Nanobody substitutions against a DUF4279 domain-containing protein

A tyrosine near the end of the target chain offers a binder both an aromatic face to lie against and a hydroxyl for hydrogen bonding. It sits in a site made of strands and loops on the DUF4279 domain-containing protein of Stenotrophomonas maltophilia. Nothing here is measured: every structure and every effect on binding is a prediction.

Target sequence: MIEKTTYAISLRITHPDMDASLFEGELGLAPEIFYTAGDPKLAGNGREIGGVRKESFWCHAYSIEDGDELEASLDKLVMGLERKKDFLRRIAASGGRAEFFIGWFSSTNSGFVLKSRTLRHLADLDLDLSFDIYPS

Starting nanobody: QVQLVESGGGLVQAGGSLRLSCAASGIISNIFSMGWYRQAPGKERELVAGIVLKGDYPYYADSVKGRFTISRDNAKNTVYLQMNSLKPEDTAVYYCAAGLGFRDDALYWGQGTQVTVSS

Predicted starting complex, target first:
């Protein structure tokens, strides 16, 4: 049986040195995972495995409704971040990056349209789009 | 919270085989790939093999192509590394990892399992 999931979306922030523990309070979104530059790399039980994180990272995974087109989902999500513009611009201005990270899973010819209005909203918030495209 | 638990490491003669297992637990909603890294004494941790979770698409470091095979059991939420034709230079601690993507770092790590290949 083939499981039908065509994409997943998360909001991801990377930054050379900001304290990622503060991003939840700034965004009002619970992170699935975060770490701050310089943190030791840890296994799931908290044991250090050697090496340090070279950048801060923060990730919130969105729940996406079945059947929604990618563009419609992105439009809703970007609208939900409008009040966070100052924070997102501060991330970009200080050397960081905020993006919607999109996993796209395709077993056949596939595609989508991003409307100019949605692209304008993304740009206004300094939000990139990042795609990880998985052919089958 | 994602937990990765490795097993299957040990001591083996050159030319021999081992099979590593990585059991994953927890929610992996933003993870599209899992795989194995290894770290020999005094060296940097390096990617060995990865697998894209949807479609089971494997990829390998050049040094192990043709000798190692990564595979997955969705029913057990487990990823395997079959290591054949082992060489002393394969000696390392092997770490399961998740969240590999197109970047060289991983989001989640296991504790590691020692593989020692004697000549």
């Amino acid at each position: 049986m083939i499981e039908k999931t065509t994409y997943a979306i998360s909001l991801r922030i990377t930054h050379p040195d900001m304290d990622a523990s503060l991003f939840e309070g700034e965004l009002g979104l619970a992170p699935e995972i975060f770490y701050t530059a310089g943190d030791p790399k840890l296994a799931g039980n908290g044991r250090e495995i050697g090496g340090v994180r070279k950048e801060s990272f923060w990730c919130h995974a969105y729940s996406i409704e079945d059947g929604d087109e990618l563009e419609a989902s992105l439009d809703k999500l970007v609208m939900g971040l409008e009040r966070k513009k100052d924070f997102l611009r501060r991330i970009a201005a200080s050397g960081g990056r905020a993006e919607f990270f999109i996993g796209w899973f395709s077993s056949t010819n596939s595609g989508f349209v991003l409307k100019s209005r949605t692209l304008r909203h993304l740009a206004d918030l300094d939000l990139d789009l990042s795609f990880d495209i998985y052919p089958s | 919270q994602v937990q990765l638990v490795e097993s299957g490491g040990g001591l083996v003669q050159a030319g021999g085989s081992l099979r590593l297992s990585c059991a994953a637990s927890g929610i992996i909603s933003n993870i599209f790939s899992m795989g194995w890294y290894r770290q020999a004494p005094g060296k940097e941790r390096e990617l060995v093999a990865g697998i894209v979770l949807k479609g089971d698409y494997p990829y390998y470091a050049d040094s192990v192509k043709g000798r190692f095979t990564i595979s997955r059991d969705n029913a057990k939420n487990t990823v395997y590394l079959q290591m054949n034709s082992l060489k002393p230079e394969d000696t390392a601690v092997y770490y399961c990892a998740a969240g590999l993507g197109f970047r060289d770092d991983a989001l989640y790590w296991g504790q590691g399992t020692q593989v020692t290949v004697s000549s």

Residues are numbered sequentially along each chain, without an antibody scheme, which makes that tyrosine target Y134. At the start, the binder's CDR1 and CDR2 loops cover target Y134 and F105, its CDR3 loop reaches target I33, R53 and F57, and its framework lies along the target loop containing G44 and I49. Each variant is built on the best design so far and compared with it.

Variant 1. I28L and F32Y change CDR1, where I28 grazes target E32 and F32 rests against target A8, F101, G103, F105 and Y134. With these substitutions, the predicted interaction is essentially undisturbed. L28 has no lasting contact, and Y32 keeps every partner except A8. The added hydroxyl seems to offer little, and the starting design stays.

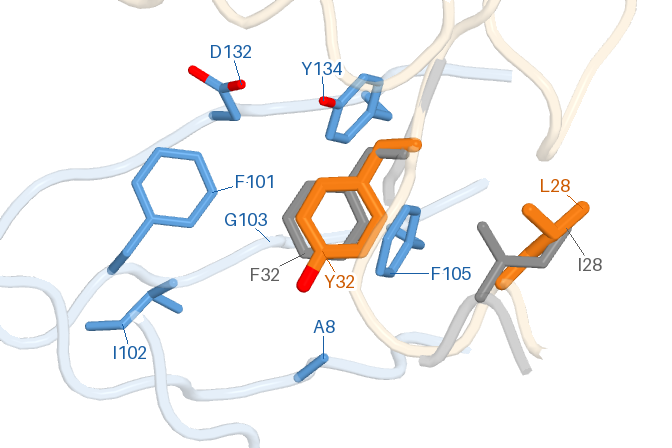
Binder F32Y and I28L are shown with target F101, F105 and Y134, with old side chains in gray, new ones in orange and target residues in blue. Throughout, dashed lines are the polar contacts of just the one model drawn; the discussion ignores those that don't recur across predictions.

Variant 2. F102S and L107N change CDR3, where F102 only brushes target F101, and L107 lies against target F57 while its backbone bonds to target R53. The effect on binding is a probable improvement, and both are carried forward. S102 hydrogen-bonds to target D132 through side chain and backbone, and N107 keeps the R53 bond and adds one to target Y35. Elsewhere, binder L100 gains contact with target F57 and replaces binder N30 in bonding to target R12, while binder Y108 replaces binder S29 in bonding to target E32. Small polar side chains likely suit these polar partners, though neither substitution can be credited alone.

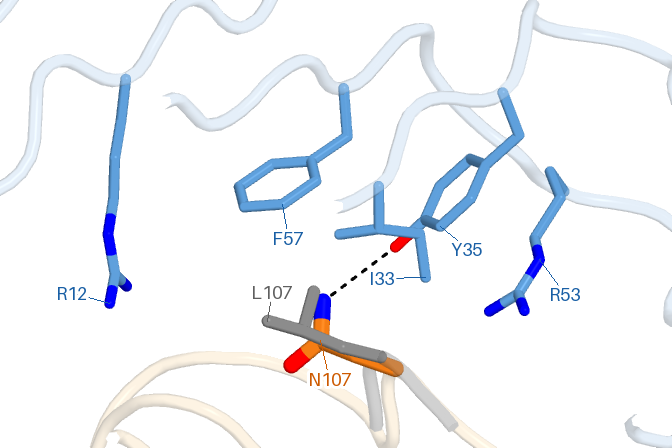
Binder L107N is shown with target Y35, R53 and F57.

Variant 3. F32H in CDR1 accompanies K54R in CDR2. F32 now touches only target Y134, and K54 lies against target F105 and Y134. Grafting the pair onto the best design so far leaves its predicted grip about the same, so neither is kept. Both positions retain their contacts, and hydrogen bonds form from H32 to target D132 and Y134 and from R54 to target T6. Binder S102 loses its bonds to D132, however, which may cancel the gains.

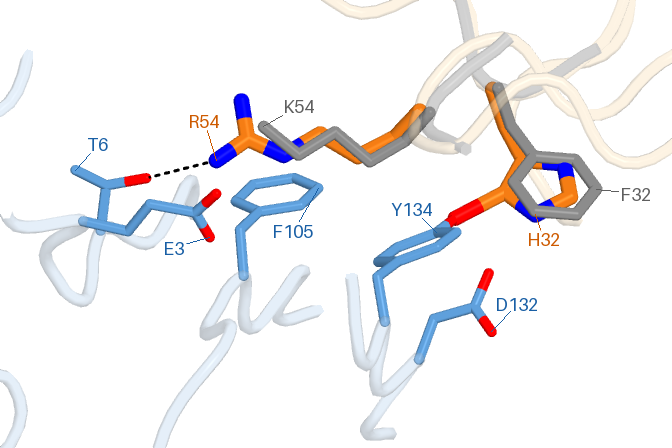
Binder K54R and F32H are shown with target T6, F105, D132 and Y134.

Variant 4. F32L replaces the ring beside target Y134, and L100S replaces the CDR3 leucine that meets target F57 and bonds through its backbone to target R12. As far as predicted binding goes, the pair is strongly detrimental. L32 reaches target F101, F105 and Y134, while S100 adds a side-chain bond to R12 but gives up F57. The new hydrogen bond may be poor compensation for the lost nonpolar contact.

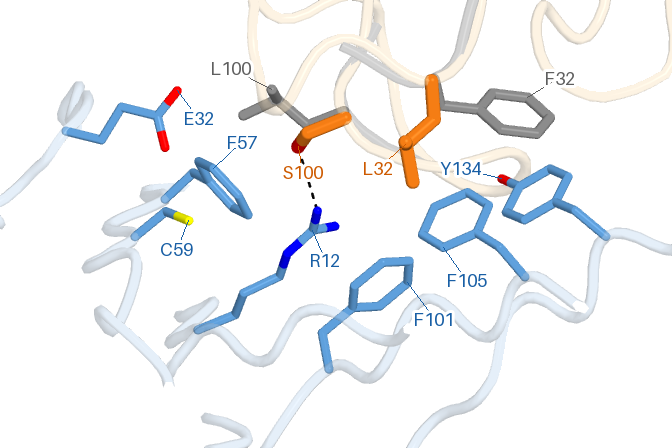
Binder L100S and F32L are shown with target R12, F57, F101, F105 and Y134.

Variant 5. N30G removes a CDR1 side chain that hydrogen-bonds to target E32, and L100F enlarges the residue beside target F57. The change is predicted to reduce affinity sharply. G30 merely skims target E32 and A61, and F100 keeps its backbone bond but meets target I33 instead of F57. Binder N107 and Y108 lose their bonds to target Y35 and E32, and CDR2 contacts shift. The larger ring may displace CDR3, and glycine may also loosen CDR1.

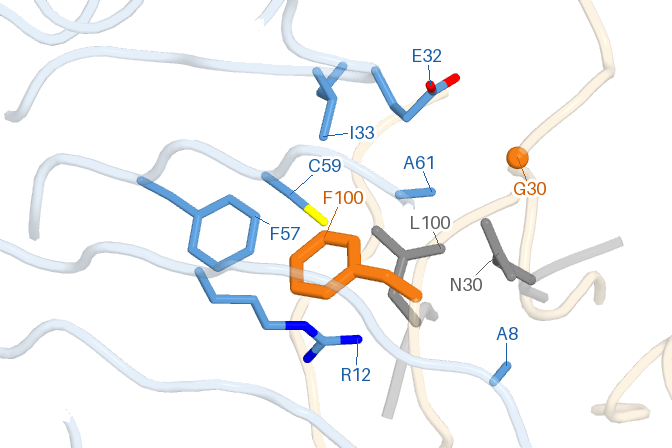
Binder L100F and N30G are shown with target E32, I33, F57 and A61.

Variant 6. G101W and Y108F alter CDR3. G101 sits lightly against target R12, F101 and D132, while Y108 bonds to target E32 and leans on target I33. If both are made, the binder is expected to bind far worse. No reliable bound structure emerges, so new contacts cannot be assigned. Tryptophan may not fit where glycine sits, but the missing hydroxyl could matter too.

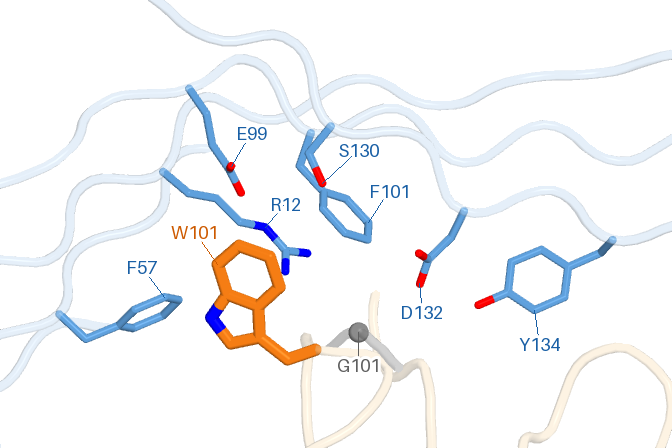
Binder G101W is shown with target R12, F101 and D132.

Variant 7. K54N shortens the side chain spanning target F105 and Y134, and L100I reshapes the one beside target F57. Due to this pair, the predicted interaction is undermined. N54 reaches only Y134. I100 touches target R12, F57 and C59, but binder Y108 loses its bond to target E32. Either the shorter reach at 54 or branching next to the backbone at 100 could be responsible.

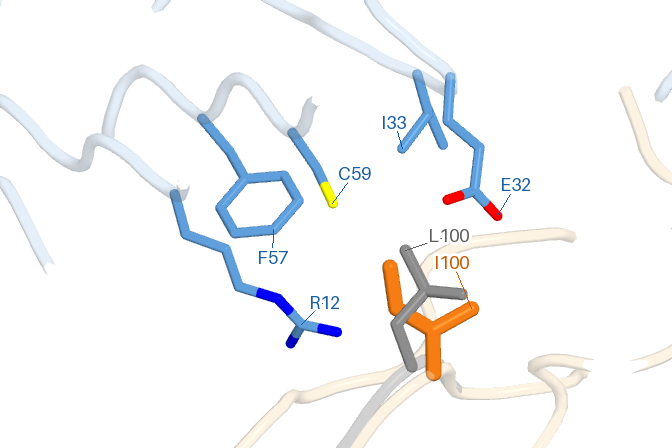
Binder L100I is shown with target R12, F57 and C59.

Variant 8. K54V replaces the lysine on target F105 and Y134, and Y108Q replaces the tyrosine on target E32 and I33. The prediction is a severe impairment. The binder's placement becomes too uncertain for contacts to explain it, though losing both a long side chain and a ring plausibly removes useful packing.

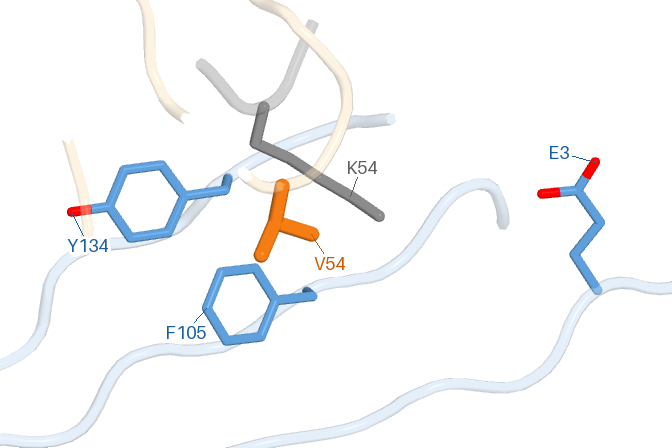
Binder K54V is shown with target F105 and Y134.

Variant 9. N30L replaces the asparagine bonded to target E32, and D104N neutralizes a CDR3 residue with no stable target contact. Adding them leaves the modelled grip roughly unchanged, and neither is kept. L30 rests against target E32 and A61, binder I27 also meets E32, and N104 still has no partner. Packing may make up for the lost hydrogen bond.

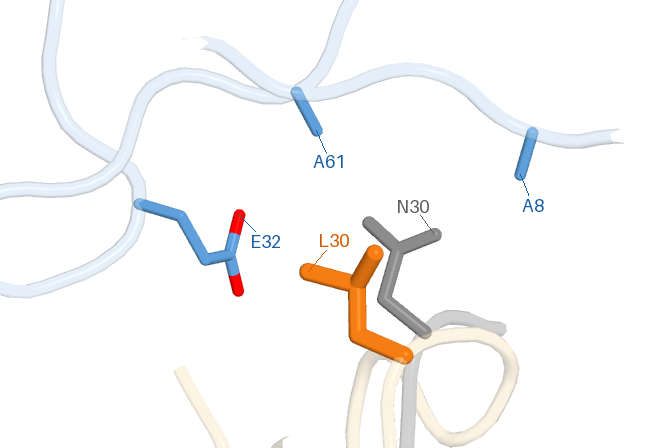
Binder N30L is shown with target E32 and A61.

Variant 10. F32L again replaces the ring on target Y134, this time with D104Y at the position lacking a steady partner. For predicted binding the pair is beneficial, and both are carried forward. L32 contacts target F101, F105 and Y134, while binder N30 and S102 settle against target E32 and Y134, respectively. Y104 makes no lasting contact. Leucine may fit this aromatic patch better, although an indirect effect of Y104 is possible. The result also suggests that L100S is the liability in variant 4.

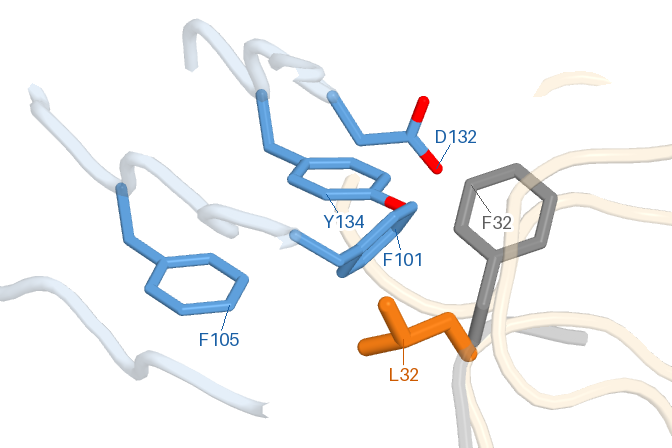
Binder F32L is shown with target F101, F105 and Y134.

Variant 11. K54R changes the residue lying on target F105 and Y134, and Y104W enlarges one that has no regular contact. This is a predicted affinity-enhancing change, and both are carried forward. R54 keeps the same partners, W104 finds none, and binder framework Q111 stops resting against target A43 and N45. The contacts do not explain the gain. Arginine's flat, charged end can suit aromatic rings, but K54R brings no net gain alongside F32H in variant 3, so its share is uncertain.

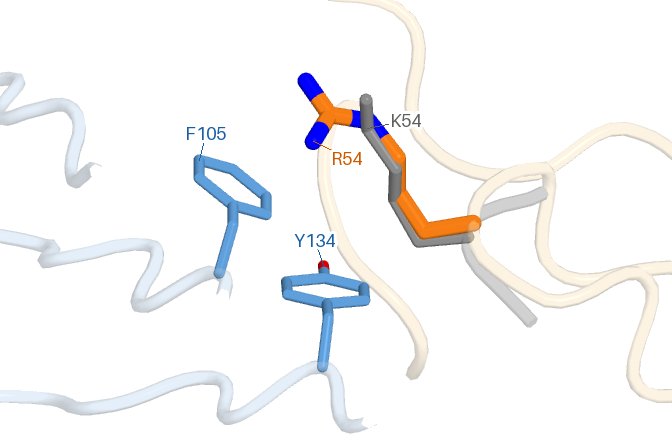
Binder K54R is shown with target F105 and Y134.

Variant 12. S102W replaces the serine bonded to target D132 and Y134, and N107D replaces the asparagine bonded to target Y35 and R53. If these are made, the binder is predicted to bind much worse. W102 reaches target F101 and S130 and keeps the backbone bond to D132, but loses the side-chain bond and the hold on Y134. D107 keeps the asparagine's bonds. Bulk at 102, or the cost of partly burying a charge at 107, may be the cause.

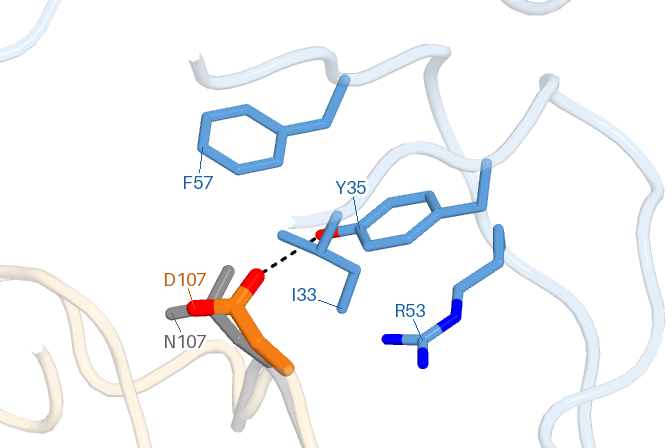
Binder N107D is shown with target Y35, R53 and F57.

Variant 13. L100I is paired with N107D. L100 now lies against target C59 with its backbone bonded to target R12, and N107 bonds to target Y35 and R53. Due to these substitutions, the computed interaction is badly undermined. Those bonds survive, and I100 touches target R12, F57 and C59, yet binder S102 loses its hold on target Y134. Small changes may shift the whole loop. Each substitution has now appeared in another weaker variant, though never alone.

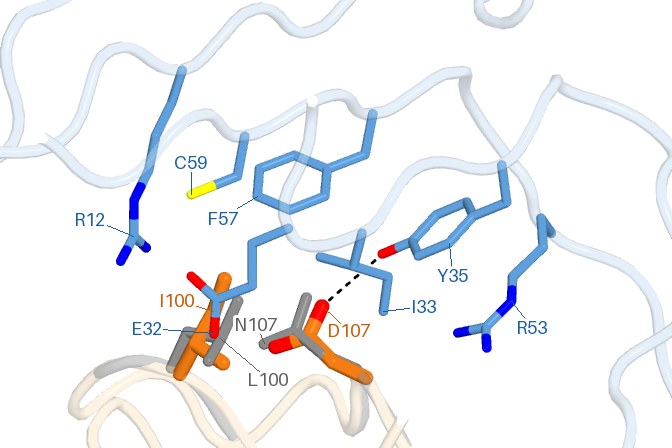
Binder L100I and N107D are shown with target R12, Y35, R53, F57 and C59.

Variant 14. R54T shortens the residue on target F105 and Y134, and Y108D replaces the ring on target I33. A large impairment of binding is probable. The complex cannot be modelled with confidence, so any reason is tentative: threonine may fall short of the aromatic patch, and aspartate would bring a negative charge near target E32.

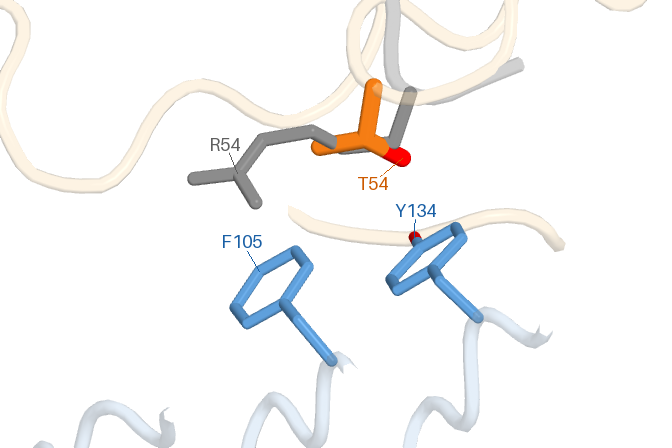
Binder R54T is shown with target F105 and Y134.

Variant 15. S102L replaces the serine bonded to target D132 and Y134, and A106R enlarges a CDR3 residue whose backbone bonds to target R53. Grafting them onto the best design so far greatly loosens its predicted grip. L102 lies against both partners but retains only the backbone bond to D132. R106 keeps its backbone bond, binder R103 comes near the like-charged target R97, and binder Q3 loses its bond to target G44. As in variant 12, losing serine's hydroxyl may hurt, here perhaps compounded by charge repulsion.

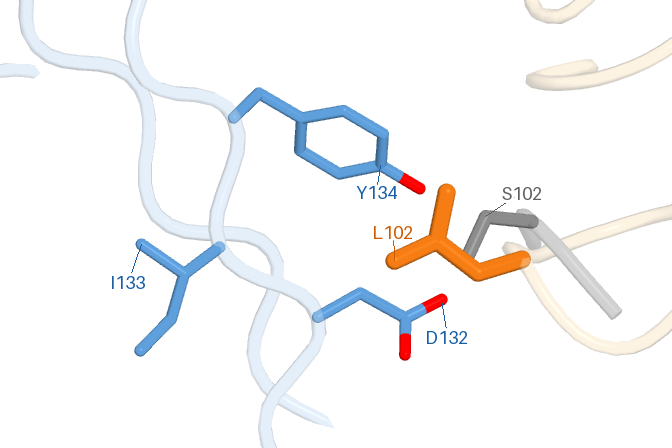
Binder S102L is shown with target D132 and Y134.

Variant 16. R103Y changes a CDR3 residue that by now only grazes target D132, and Y108D again removes the ring from target I33. As far as binding goes, the pair is predicted to be highly detrimental. There is no dependable structure to inspect. Y108D, shared with variant 14, is the likelier suspect, but R103Y is not cleared.

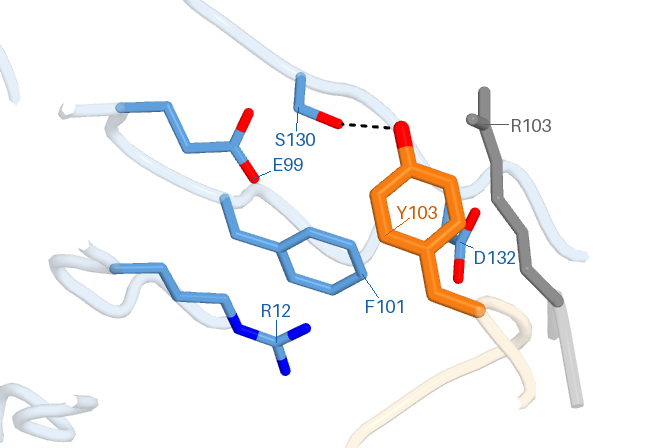
Binder R103Y is shown with target E99, S130 and D132.

Variant 17. L100V trims the leucine at target R12 and C59, and Y108N replaces the tyrosine on target I33. The expected result is a steep reduction in affinity. The bound arrangement is again unresolved. Both substitutions remove nonpolar surface, which may leave CDR3 poorly seated on the target's strands.

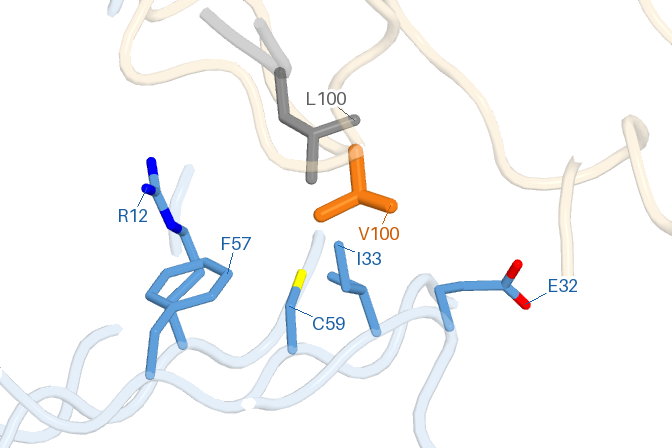
Binder L100V is shown with target R12, F57 and C59.

The best design overall is variant 11, which is predicted to bind far better than the start and differs from it by F32L, K54R, F102S, D104W and L107N.

Final nanobody: QVQLVESGGGLVQAGGSLRLSCAASGIISNILSMGWYRQAPGKERELVAGIVLRGDYPYYADSVKGRFTISRDNAKNTVYLQMNSLKPEDTAVYYCAAGLGSRWDANYWGQGTQVTVSS

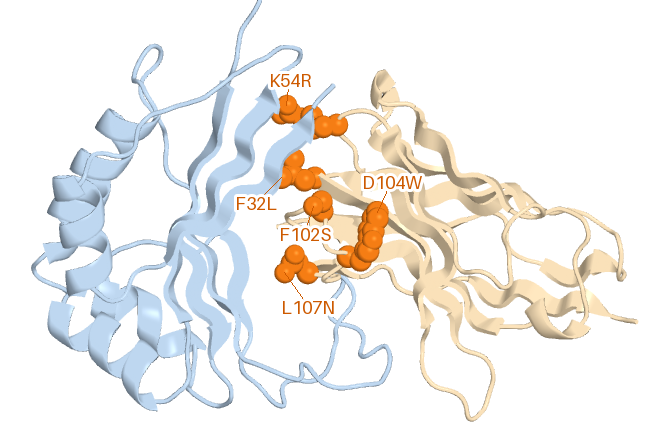
The final complex is shown with the target in pale blue, the binder in pale orange and the side chains that differ from the start as orange spheres.

Because every substitution comes paired, the preferences at single positions are inferences. At target F105 and Y134, the predictions favor broad side-chain coverage from binder L32, V52 and a long residue such as arginine at 54. In CDR3 they favor small, neutral hydrogen-bonding residues, with S102 facing target D132 and N107 facing target Y35. These are flanked by binder L100 near target F57 and C59 and binder Y108 on target I33. Backbone bonds from binder positions 100, 106 and 107 hold target R12 and R53, while framework Q3, R45, Y95 and W109 hold the target loop around G44 and I49. An aromatic residue at binder position 104 accompanies gains without any contact to explain them.

The predictions disfavor variants that shorten binder residue 54, put bulk at 101, 102 or 106, place a negative charge at 107, or replace L100 or Y108, even with close chemical relatives. Above all, they favor keeping CDR3 seated with its hydrogen bonds intact over simply adding contacts.